Reading a nanobody interface with an IS30 family transposase

The target is an IS30 family transposase from Enterococcus, possibly a single domain of it: MVYAGSINVSTNTIYNWIYSGLIKFPIKKLRLKGKRYRRKNSGRLLKKTPSPQFYENRLVTDRPETTILRTDFGNWEADTVLSKRGVETCLATFVERKSRHYVAIKITQKDSVCMLAAMERLIEMYPTAVKSITCDRGVEFVNFHNVSYMENTYGTKIYFAHPYAPHERGSNEYHNGLLREYFPKPTDFNKISQTKINQSTNEINDRPRKLFKWKSANHKFHLEYAKT

The starting binder is a nanobody (VHH) of 124 residues: QVQLQESGGGLVQAGGSLRLSCATSTHTSSIIVYAWFRQAPGKEREFVAVLSVEDDSMDYANSVKNRFTISRDNAKNTVYLQMNSLKPEDTAVYYCAAVSPIIWGGFDVLRYNWGQGTQVTVSS

The predicted pose of the binder on its target:
Amino acid sequence: MVYAGSINVSTNTIYNWIYSGLIKFPIKKLRLKGKRYRRKNSGRLLKKTPSPQFYENRLVTDRPETTILRTDFGNWEADTVLSKRGVETCLATFVERKSRHYVAIKITQKDSVCMLAAMERLIEMYPTAVKSITCDRGVEFVNFHNVSYMENTYGTKIYFAHPYAPHERGSNEYHNGLLREYFPKPTDFNKISQTKINQSTNEINDRPRKLFKWKSANHKFHLEYAKT
Amino acid sequence: QVQLQESGGGLVQAGGSLRLSCATSTHTSSIIVYAWFRQAPGKEREFVAVLSVEDDSMDYANSVKNRFTISRDNAKNTVYLQMNSLKPEDTAVYYCAAVSPIIWGGFDVLRYNWGQGTQVTVSS
């Protein structure tokens, strides 16, 4: 069975089951090679767009007001930070919108299978703190089965920015820029350990922030998480 | 591993006060936050109060604001919950928790360490 922690249980109960060993997630890392259409005359990849029904109630403007205003905890922005040209290894990055807590997870390539695994890893790290994830419409994010799986298995809602509207996800742009101070372009993330990446994100998360009266993102995140 | 033991529960009349204590082990750990939770019969465990070890910042559930105060005494390795103006709705088992980071799968994750709970009963 892919998931035995049914949607009938609280998020805190799921956390206890995962870490106590009562329920084991049969996580298969399947290499799903989705077909991409390339137009010869455009010179650019055009992303496949799901039907309008796929986006029903999943736009960033459909998020609850408390998520939009960053007043509710557990709402994340997701993105991808690429390696140098020719290297498939990249980072799945997540920013918690209230606390600005930043997580970067090394993944083998930019696709929906690897991004799903990264999202599940985020939930394993913080099982009571992943209520929603907002992302762009990149190939790694737009996957019907993954969206349904996240919502049905974990209760995590997936929201999508409008096409070419990066201002709808400004926290990721800022934090990915901070990460590039540690790993400037060009960087081969295949040669960089997750431990080294964690050292850099921990430094980012421990920076004093004017927004929090010189408290860090980590300080804010730890207080909010402990309430869950 | 941190060991937590609550005490100070009991029966009290509405409008009364109680002070709960949570003794923590002397075994040093990287505790970052202390919290109190409660669970009434037939209900889910709910948040009551939180205290940051870094700077003693505090936060409370709306239902207990201005009536409950979390604090700690580092010399005694003890966390307190002062409960004033108690109501029958405050009747529950009260749990102390300590949150610390652990390494899991190469990441810093947060682990709760829970006490066994102490009963608070508020009579009308």
């Amino acid at each position: 069975m892919v998931y035995a922690g049914s949607i009938n249980v609280s998020t805190n109960t799921i956390y206890n089951w995962i870490y106590s060993g009562l329920i084991k997630f049969p996580i298969k890392k399947l290499r799903l090679k989705g077909k991409r259409y390339r137009r010869k005359n455009s010179g650019r990849l055009l992303k496949k767009t799901p039907s309008p029904q796929f986006y029903e109630n999943r736009l960033v403007t459909d998020r609850p007001e408390t998520t939009i205003l960053r007043t509710d905890f557990g709402n994340w922005e997701a993105d991808t930070v690429l390696s140098k040209r020719g290297v498939e290894t990249c980072l799945a990055t997540f920013v918690e919108r209230k606390s600005r807590h930043y997580v970067a997870i090394k993944i083998t390539q930019k696709d929906s299978v690897c991004m799903l695994a990264a999202m599940e890893r985020l939930i394993e790290m913080y099982p009571t703190a992943v209520k929603s994830i907002t992302c762009d419409r990149g190939v790694e994010f737009v996957n019907f089965h993954n969206v349904s799986y996240m919502e049905n298995t974990y209760g995590t809602k997936i929201y999508f920015a409008h096409p070419y509207a990066p201002h709808e996800r400004g926290s990721n742009e800022y934090h990915n820029g901070l990460l590039r101070e540690y790993f400037p372009k060009p960087t081969d993330f295949n040669k960089i350990s997750q431990t080294k990446i964690n050292q850099s994100t921990n430094e980012i998360n421990d920076r004093p922030r004017k927004l929090f009266k010189w408290k860090s993102a980590n300080h804010k995140f730890h207080l909010e998480y402990a309430k869950t | 591993q941190v060991q937590l033991q609550e005490s100070g529960g009991g029966l009290v009349q509405a409008g009364g006060s109680l002070r709960l204590s949570c003794a923590t082990s002397t075994h040093t750990s990287s505790i970052i936050v202390y919290a109190w939770f409660r669970q009434a019969p037939g209900k889910e465990r709910e948040f009551v109060a939180v205290l940051s070890v870094e700077d003693d910042s505090m936060d409370y559930a709306n239902s207990v604001k201005n009536r409950f105060t979390i604090s700690r005494d580092n010399a005694k390795n003890t966390v307190y919950l002062q409960m004033n103006s108690l109501k029958p709705e405050d009747t529950a088992v009260y749990y102390c928790a300590a949150v610390s980071p652990i390494i899991w799968g190469g990441f810093d994750v947060l682990r709760y360490n829970w006490g066994q709970g102490t009963q608070v009963t508020v009579s009308s």

The target site centers on a C-terminal helix running from H219 to K227, flanked by the loop residues K215 and T228. It extends to helical R121, E124 and M125, the loop from Y126 to T128, helical Q194 and N198, and A104 and I105 on a strand. Numbering is sequential along each chain, with no antibody scheme applied.

All structures and outcomes here come from a structural model, so they are plausible predictions that no experiment has checked. Every swap is in the binder, and each mutant is built on and compared with the current lead, which at first is the starting design.

Mutant 1. What happens with D55->Y in CDR2? Prediction: binding is about the same, and the swap is not kept. D55 forms a salt bridge with the target's K215 and a hydrogen bond to its H219. Tyrosine gives up both but rests against the same residues. The pose shifts, and binder S57 gains a hydrogen bond to H219, while S52 leaves target L223 and E54 leaves H219. The gains and losses appear to cancel.

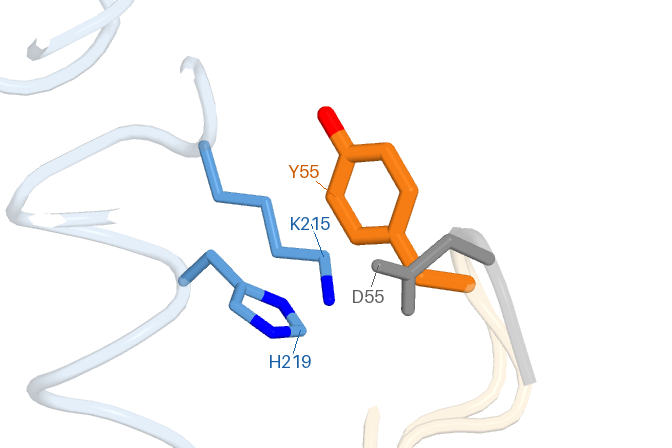
D55->Y beside target K215 and H219, with the old side chain in gray, the new one in orange and target residues in blue. Dashes in these pictures mark polar contacts in a single prediction; some don't hold up in repeat predictions, and the text doesn't count them.

Mutant 2. How does the binder respond to D59->T in CDR2 together with W104->F in CDR3? Prediction: the pair is severely damaging and is dropped. In the current lead, D59 makes a salt bridge with target K227, despite lying near the like-charged E224, and W104 lies against target R121 and E124. Threonine removes the charge and phenylalanine shrinks the ring. The model cannot place this mutant reliably, and the effects of the swaps cannot be separated.

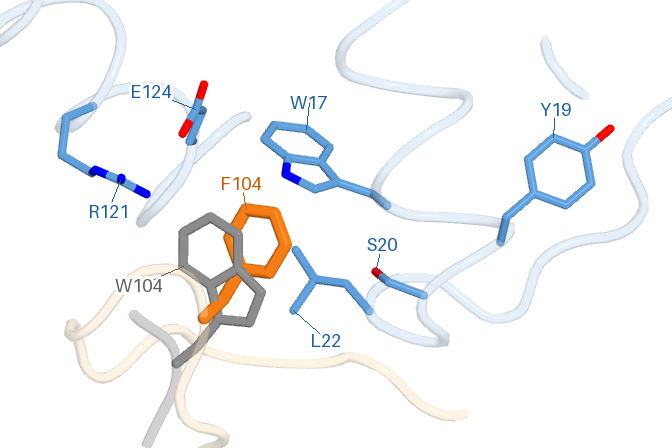
W104->F with target residues including Y19, R121 and E124.

Mutant 3. What comes of D55->G in CDR2 with L110->K in CDR3? Prediction: the mutant underperforms in silico and is set aside. Glycine has no lasting contact with the target, although binder D56 takes over the salt bridge to K215 and S57 bonds to H219. L110 sits among the target's aromatic Y126, F221, H222 and Y225. Lysine hydrogen-bonds to H222 and still touches Y225, but loses Y126 and F221. A charge probably suits this patch less than leucine does, though either swap could be responsible.

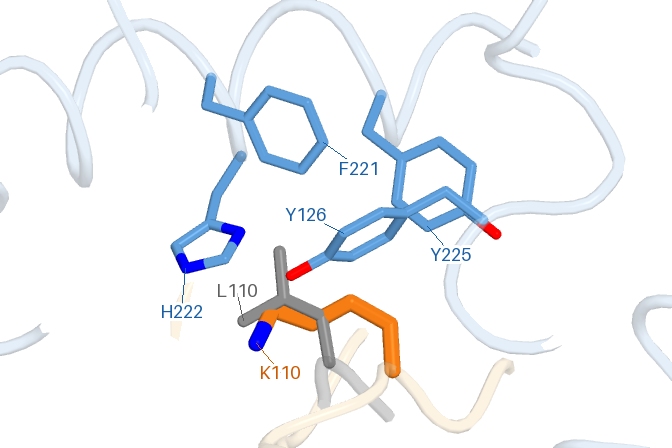
L110->K with target Y126, F221, H222 and Y225.

Mutant 4. What does S52->N in CDR2 do? Prediction: binding is weaker, so serine stays. S52 hydrogen-bonds to target H219 and touches L223. Asparagine still touches both, but the hydrogen bond is gone and the pose moves. The larger amide may fit poorly this close to the helix.

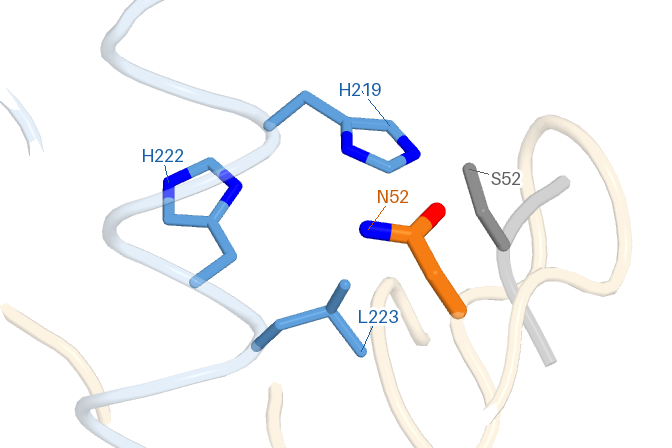
S52->N with target H219, H222 and L223.

Mutant 5. How does W104->R in CDR3 fare? Prediction: it outperforms the starting design in silico and becomes the current lead. Tryptophan lies against target R121 and E124, whereas arginine only grazes R121, so its own contacts do not explain the gain. Elsewhere, binder V99 meets target Y225, L110 forms a backbone-to-backbone hydrogen bond with M125, and Y112 bonds to the backbone of T228. The hydrogen bonds from binder S52 to H219 and D108 to N202 disappear, as does the contact of L110 with H222. The swap may let CDR3 settle more favorably.

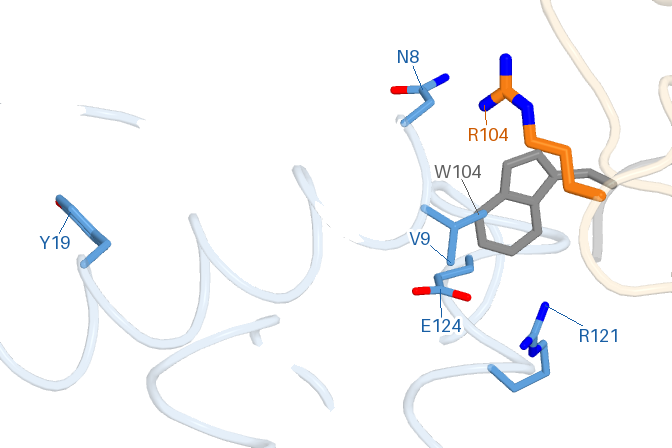
W104->R with target residues including Y19, R121 and E124.

Mutant 6. What follows from F107->Y and L110->E, both in CDR3? Prediction: binding is much weaker, and neither swap is kept. F107 nestles among target I105, R121, M125 and Q194, while L110 lies against Y126 and Y225. The mutant has no dependable pose. Adding a hydroxyl and a negative charge to these largely nonpolar contacts could cost both fit and the energy of shedding water, but neither swap is tested alone.

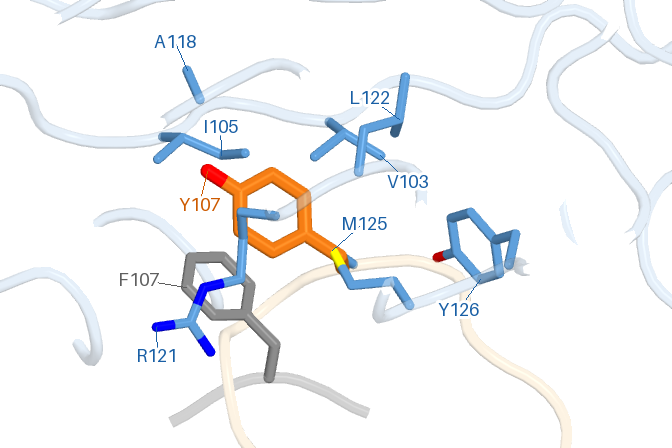
F107->Y, laid onto the earlier design's pose, with target residues including I105, R121, L122 and M125.

Mutant 7. What does D55->Y in CDR2 do now that R104 is present? Prediction: this time the swap is damaging, and D55 is retained. Tyrosine again trades the salt bridge with target K215 and the hydrogen bond to H219 for simple contact. Binder L110 regains H222, but the contacts that V99, L110 and Y112 picked up in mutant 5 vanish. Their loss may be why a previously tolerated swap now carries a cost.

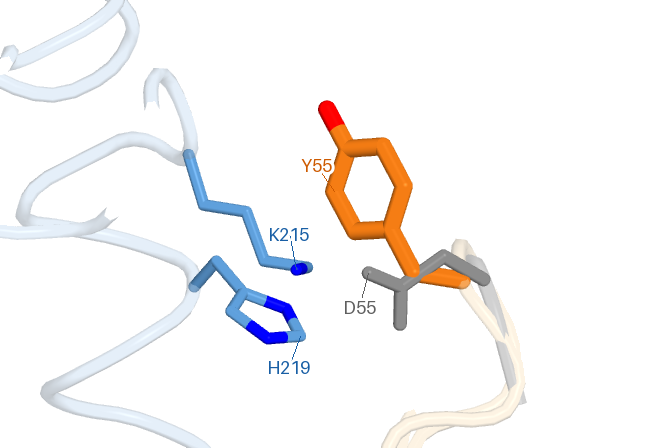
D55->Y beside target K215 and H219, with the old binder laid onto the new pose.

Mutant 8. Does S29->F in CDR1 make a difference? Prediction: the swap is tolerated without benefit, and the current lead stands. Neither serine nor phenylalanine touches the target consistently. A large hydrophobic ring presumably adds little when it has no surface to cover.

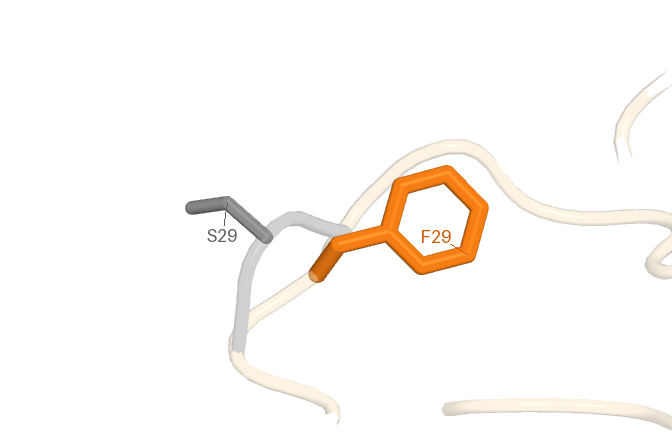
S29->F, with no target residue close enough to be drawn.

Mutant 9. What is the effect of S52->N in CDR2 combined with V99->G in CDR3? Prediction: the mutant underperforms badly in silico and is discarded. In the current lead, S52 touches target L223, and V99 rests on Y225 and A226. The model finds no reliable arrangement for the mutant. S52->N is already unfavorable in the starting design, and glycine removes a nonpolar contact, so both may contribute.

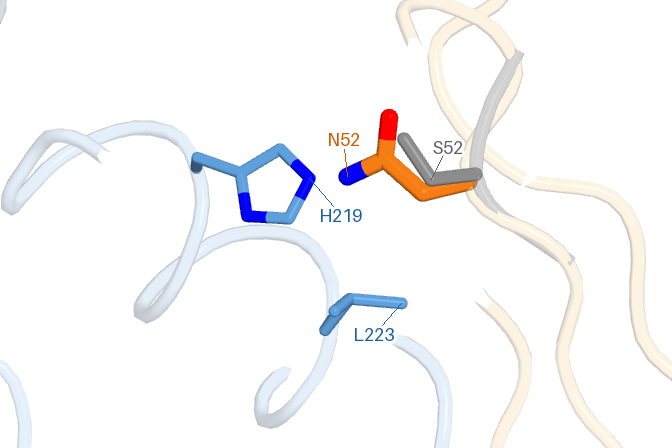
S52->N, laid onto the earlier design's pose, with target H219 and L223.

Mutant 10. How do D59->Y in CDR2 and G105->R in CDR3 perform together? Prediction: binding is far weaker, and the current lead is unchanged. D59 pairs with target K227, and binder G105 only brushes R121. With no trustworthy pose, the explanation is tentative: tyrosine cannot form the salt bridge, and arginine adds bulk and positive charge near a target arginine. Mutant 2 also loses D59, but in both cases another swap clouds its role.

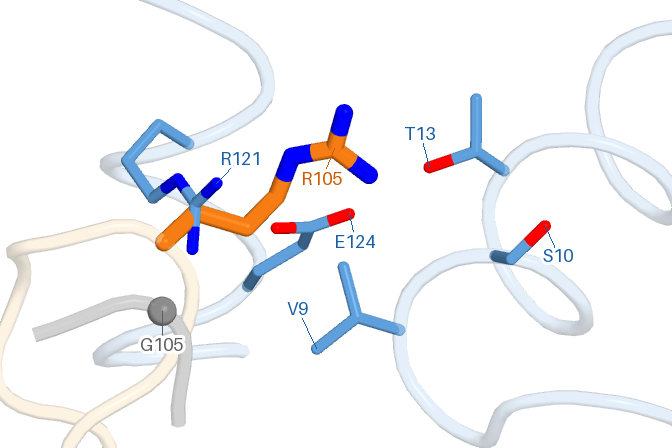
G105->R, laid onto the earlier design's pose, with target residues including V9, R121 and E124.

Mutant 11. What about G106->P in CDR3? Prediction: binding hardly changes, and glycine stays. The backbone hydrogen bond to target N198 survives, and the proline ring adds a contact with Q194. The loop seems to accept a more rigid residue here without profiting from it.

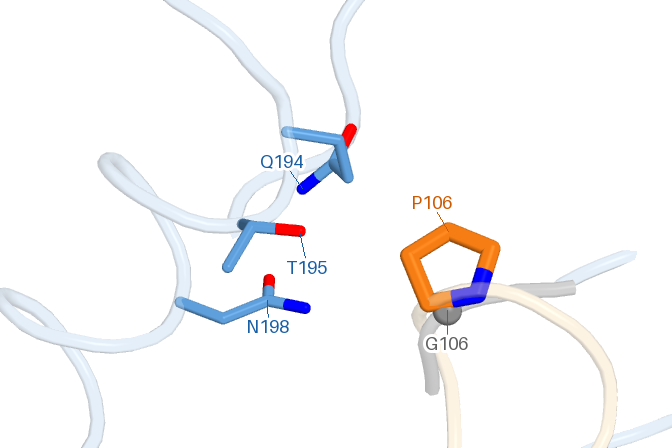
G106->P with target Q194, T195 and N198.

Mutant 12. What does V99->G in CDR3 do by itself? Prediction: it is strongly damaging and is not carried forward. Valine rests on target Y225 and A226, while glycine makes no lasting contact. The losses spread: binder V33 leaves H222, D55 no longer packs against H219, and L110 loses its backbone bond with M125. Valine probably both covers the helix and braces CDR3. This swap could be enough to account for mutant 9.

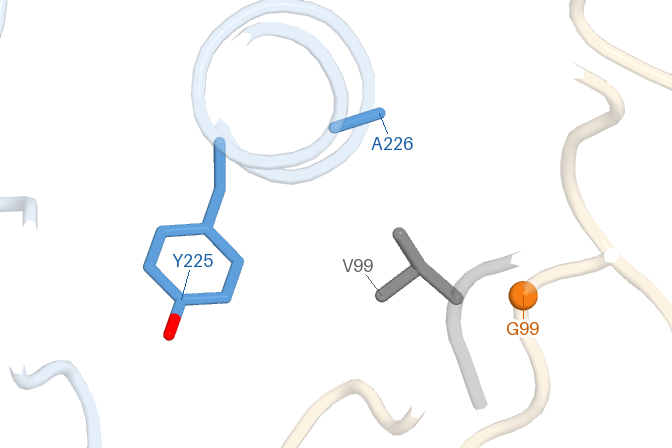
V99->G with target Y225 and A226.

Mutant 13. What results from I103->L and Y112->H, both in CDR3? Prediction: the pair is advantageous, and this mutant becomes the current lead. Position 103 has no steady contact before or after. Like tyrosine, H112 rests on target Y225 and A226 and hydrogen-bonds to their backbone, but it lets go of T228. Binder V33 now reaches L223, V50 reaches A226, and L110 gains a backbone hydrogen bond to Y225. The smaller ring may allow a closer fit, though an indirect effect of L103 is also possible.

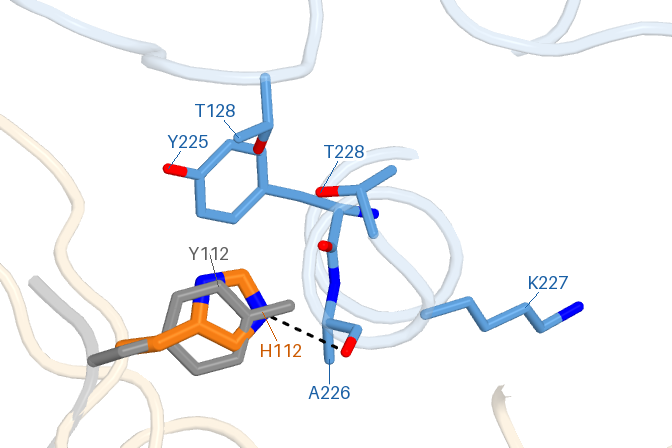
Y112->H with target T128, Y225, A226, K227 and T228.

Mutant 14. Do S30->N in CDR1 and E54->T in CDR2 alter anything? Prediction: the mutant matches the current lead in silico and does not replace it. Position 30 stays clear of the target with either side chain. E54 only skims target H219, and threonine loses that slight contact. Both positions appear peripheral.

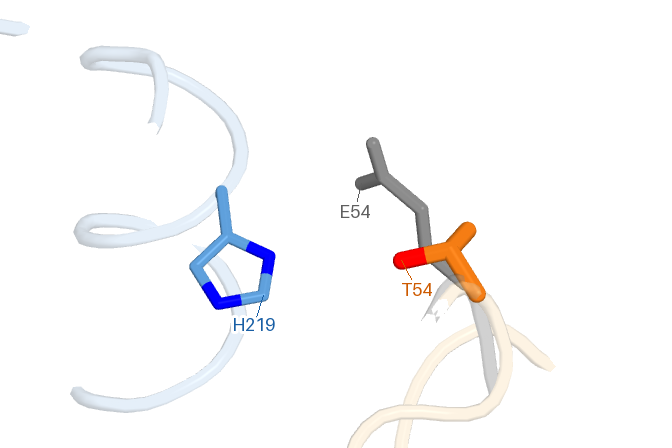
E54->T near target H219.

Mutant 15. What happens when E54->T is paired with D55->Y in CDR2? Prediction: the pair is tolerated but brings no gain, so it is not adopted. T54 sits clear of the target. Y55 touches target H219 without the hydrogen bond, and the link to K215 is lost. Binder V33 also leaves L223, and V50 leaves A226. These losses do not explain the level outcome, which suggests again that the cost of Y55 depends on its surroundings.

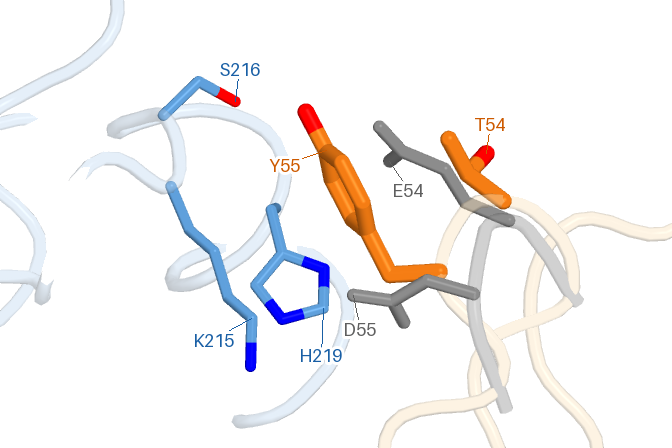
E54->T and D55->Y with target K215, S216 and H219.

The best design overall is mutant 13, which carries I103->L, W104->R and Y112->H. It outperforms the starting design in silico, and its interface is modelled with confidence.

Its sequence is: QVQLQESGGGLVQAGGSLRLSCATSTHTSSIIVYAWFRQAPGKEREFVAVLSVEDDSMDYANSVKNRFTISRDNAKNTVYLQMNSLKPEDTAVYYCAAVSPILRGGFDVLRHNWGQGTQVTVSS

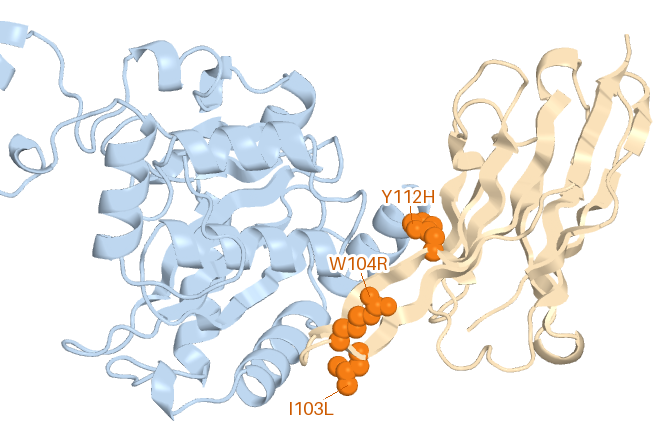
The final complex, with the target in pale blue, the binder in pale orange and the side chains that differ from the start as orange spheres.

What does this target want from a binder? The predictions favor nonpolar cover along its C-terminal helix, supplied by binder I32, V33, V50 and V99, with framework F37 and F47 against K227. V99 has the clearest support from a single swap. Binder F107 and L110 occupy the neighboring patch of target I105, M125, Y126, F221 and Y225, and appear best left hydrophobic, although that evidence comes from paired swaps.

Around this core, the predictions favor a small serine at binder position 52 and aspartates at 55 and 59, facing target K215 and K227. D55 is replaceable in some backgrounds, and D59 is never tested alone. In CDR3, arginine is preferred to tryptophan at 104, and H112, accompanied by L103, suits the backbone at the end of the helix. The swaps tried at 29, 30, 54 and 106 offer no predicted gain.

The clearest things to avoid are glycine at 99 and asparagine at 52. Charge at 110, a hydroxyl at 107, arginine at 105 and loss of the acid at 59 also call for caution, since each appears only in mutants with weaker predicted binding.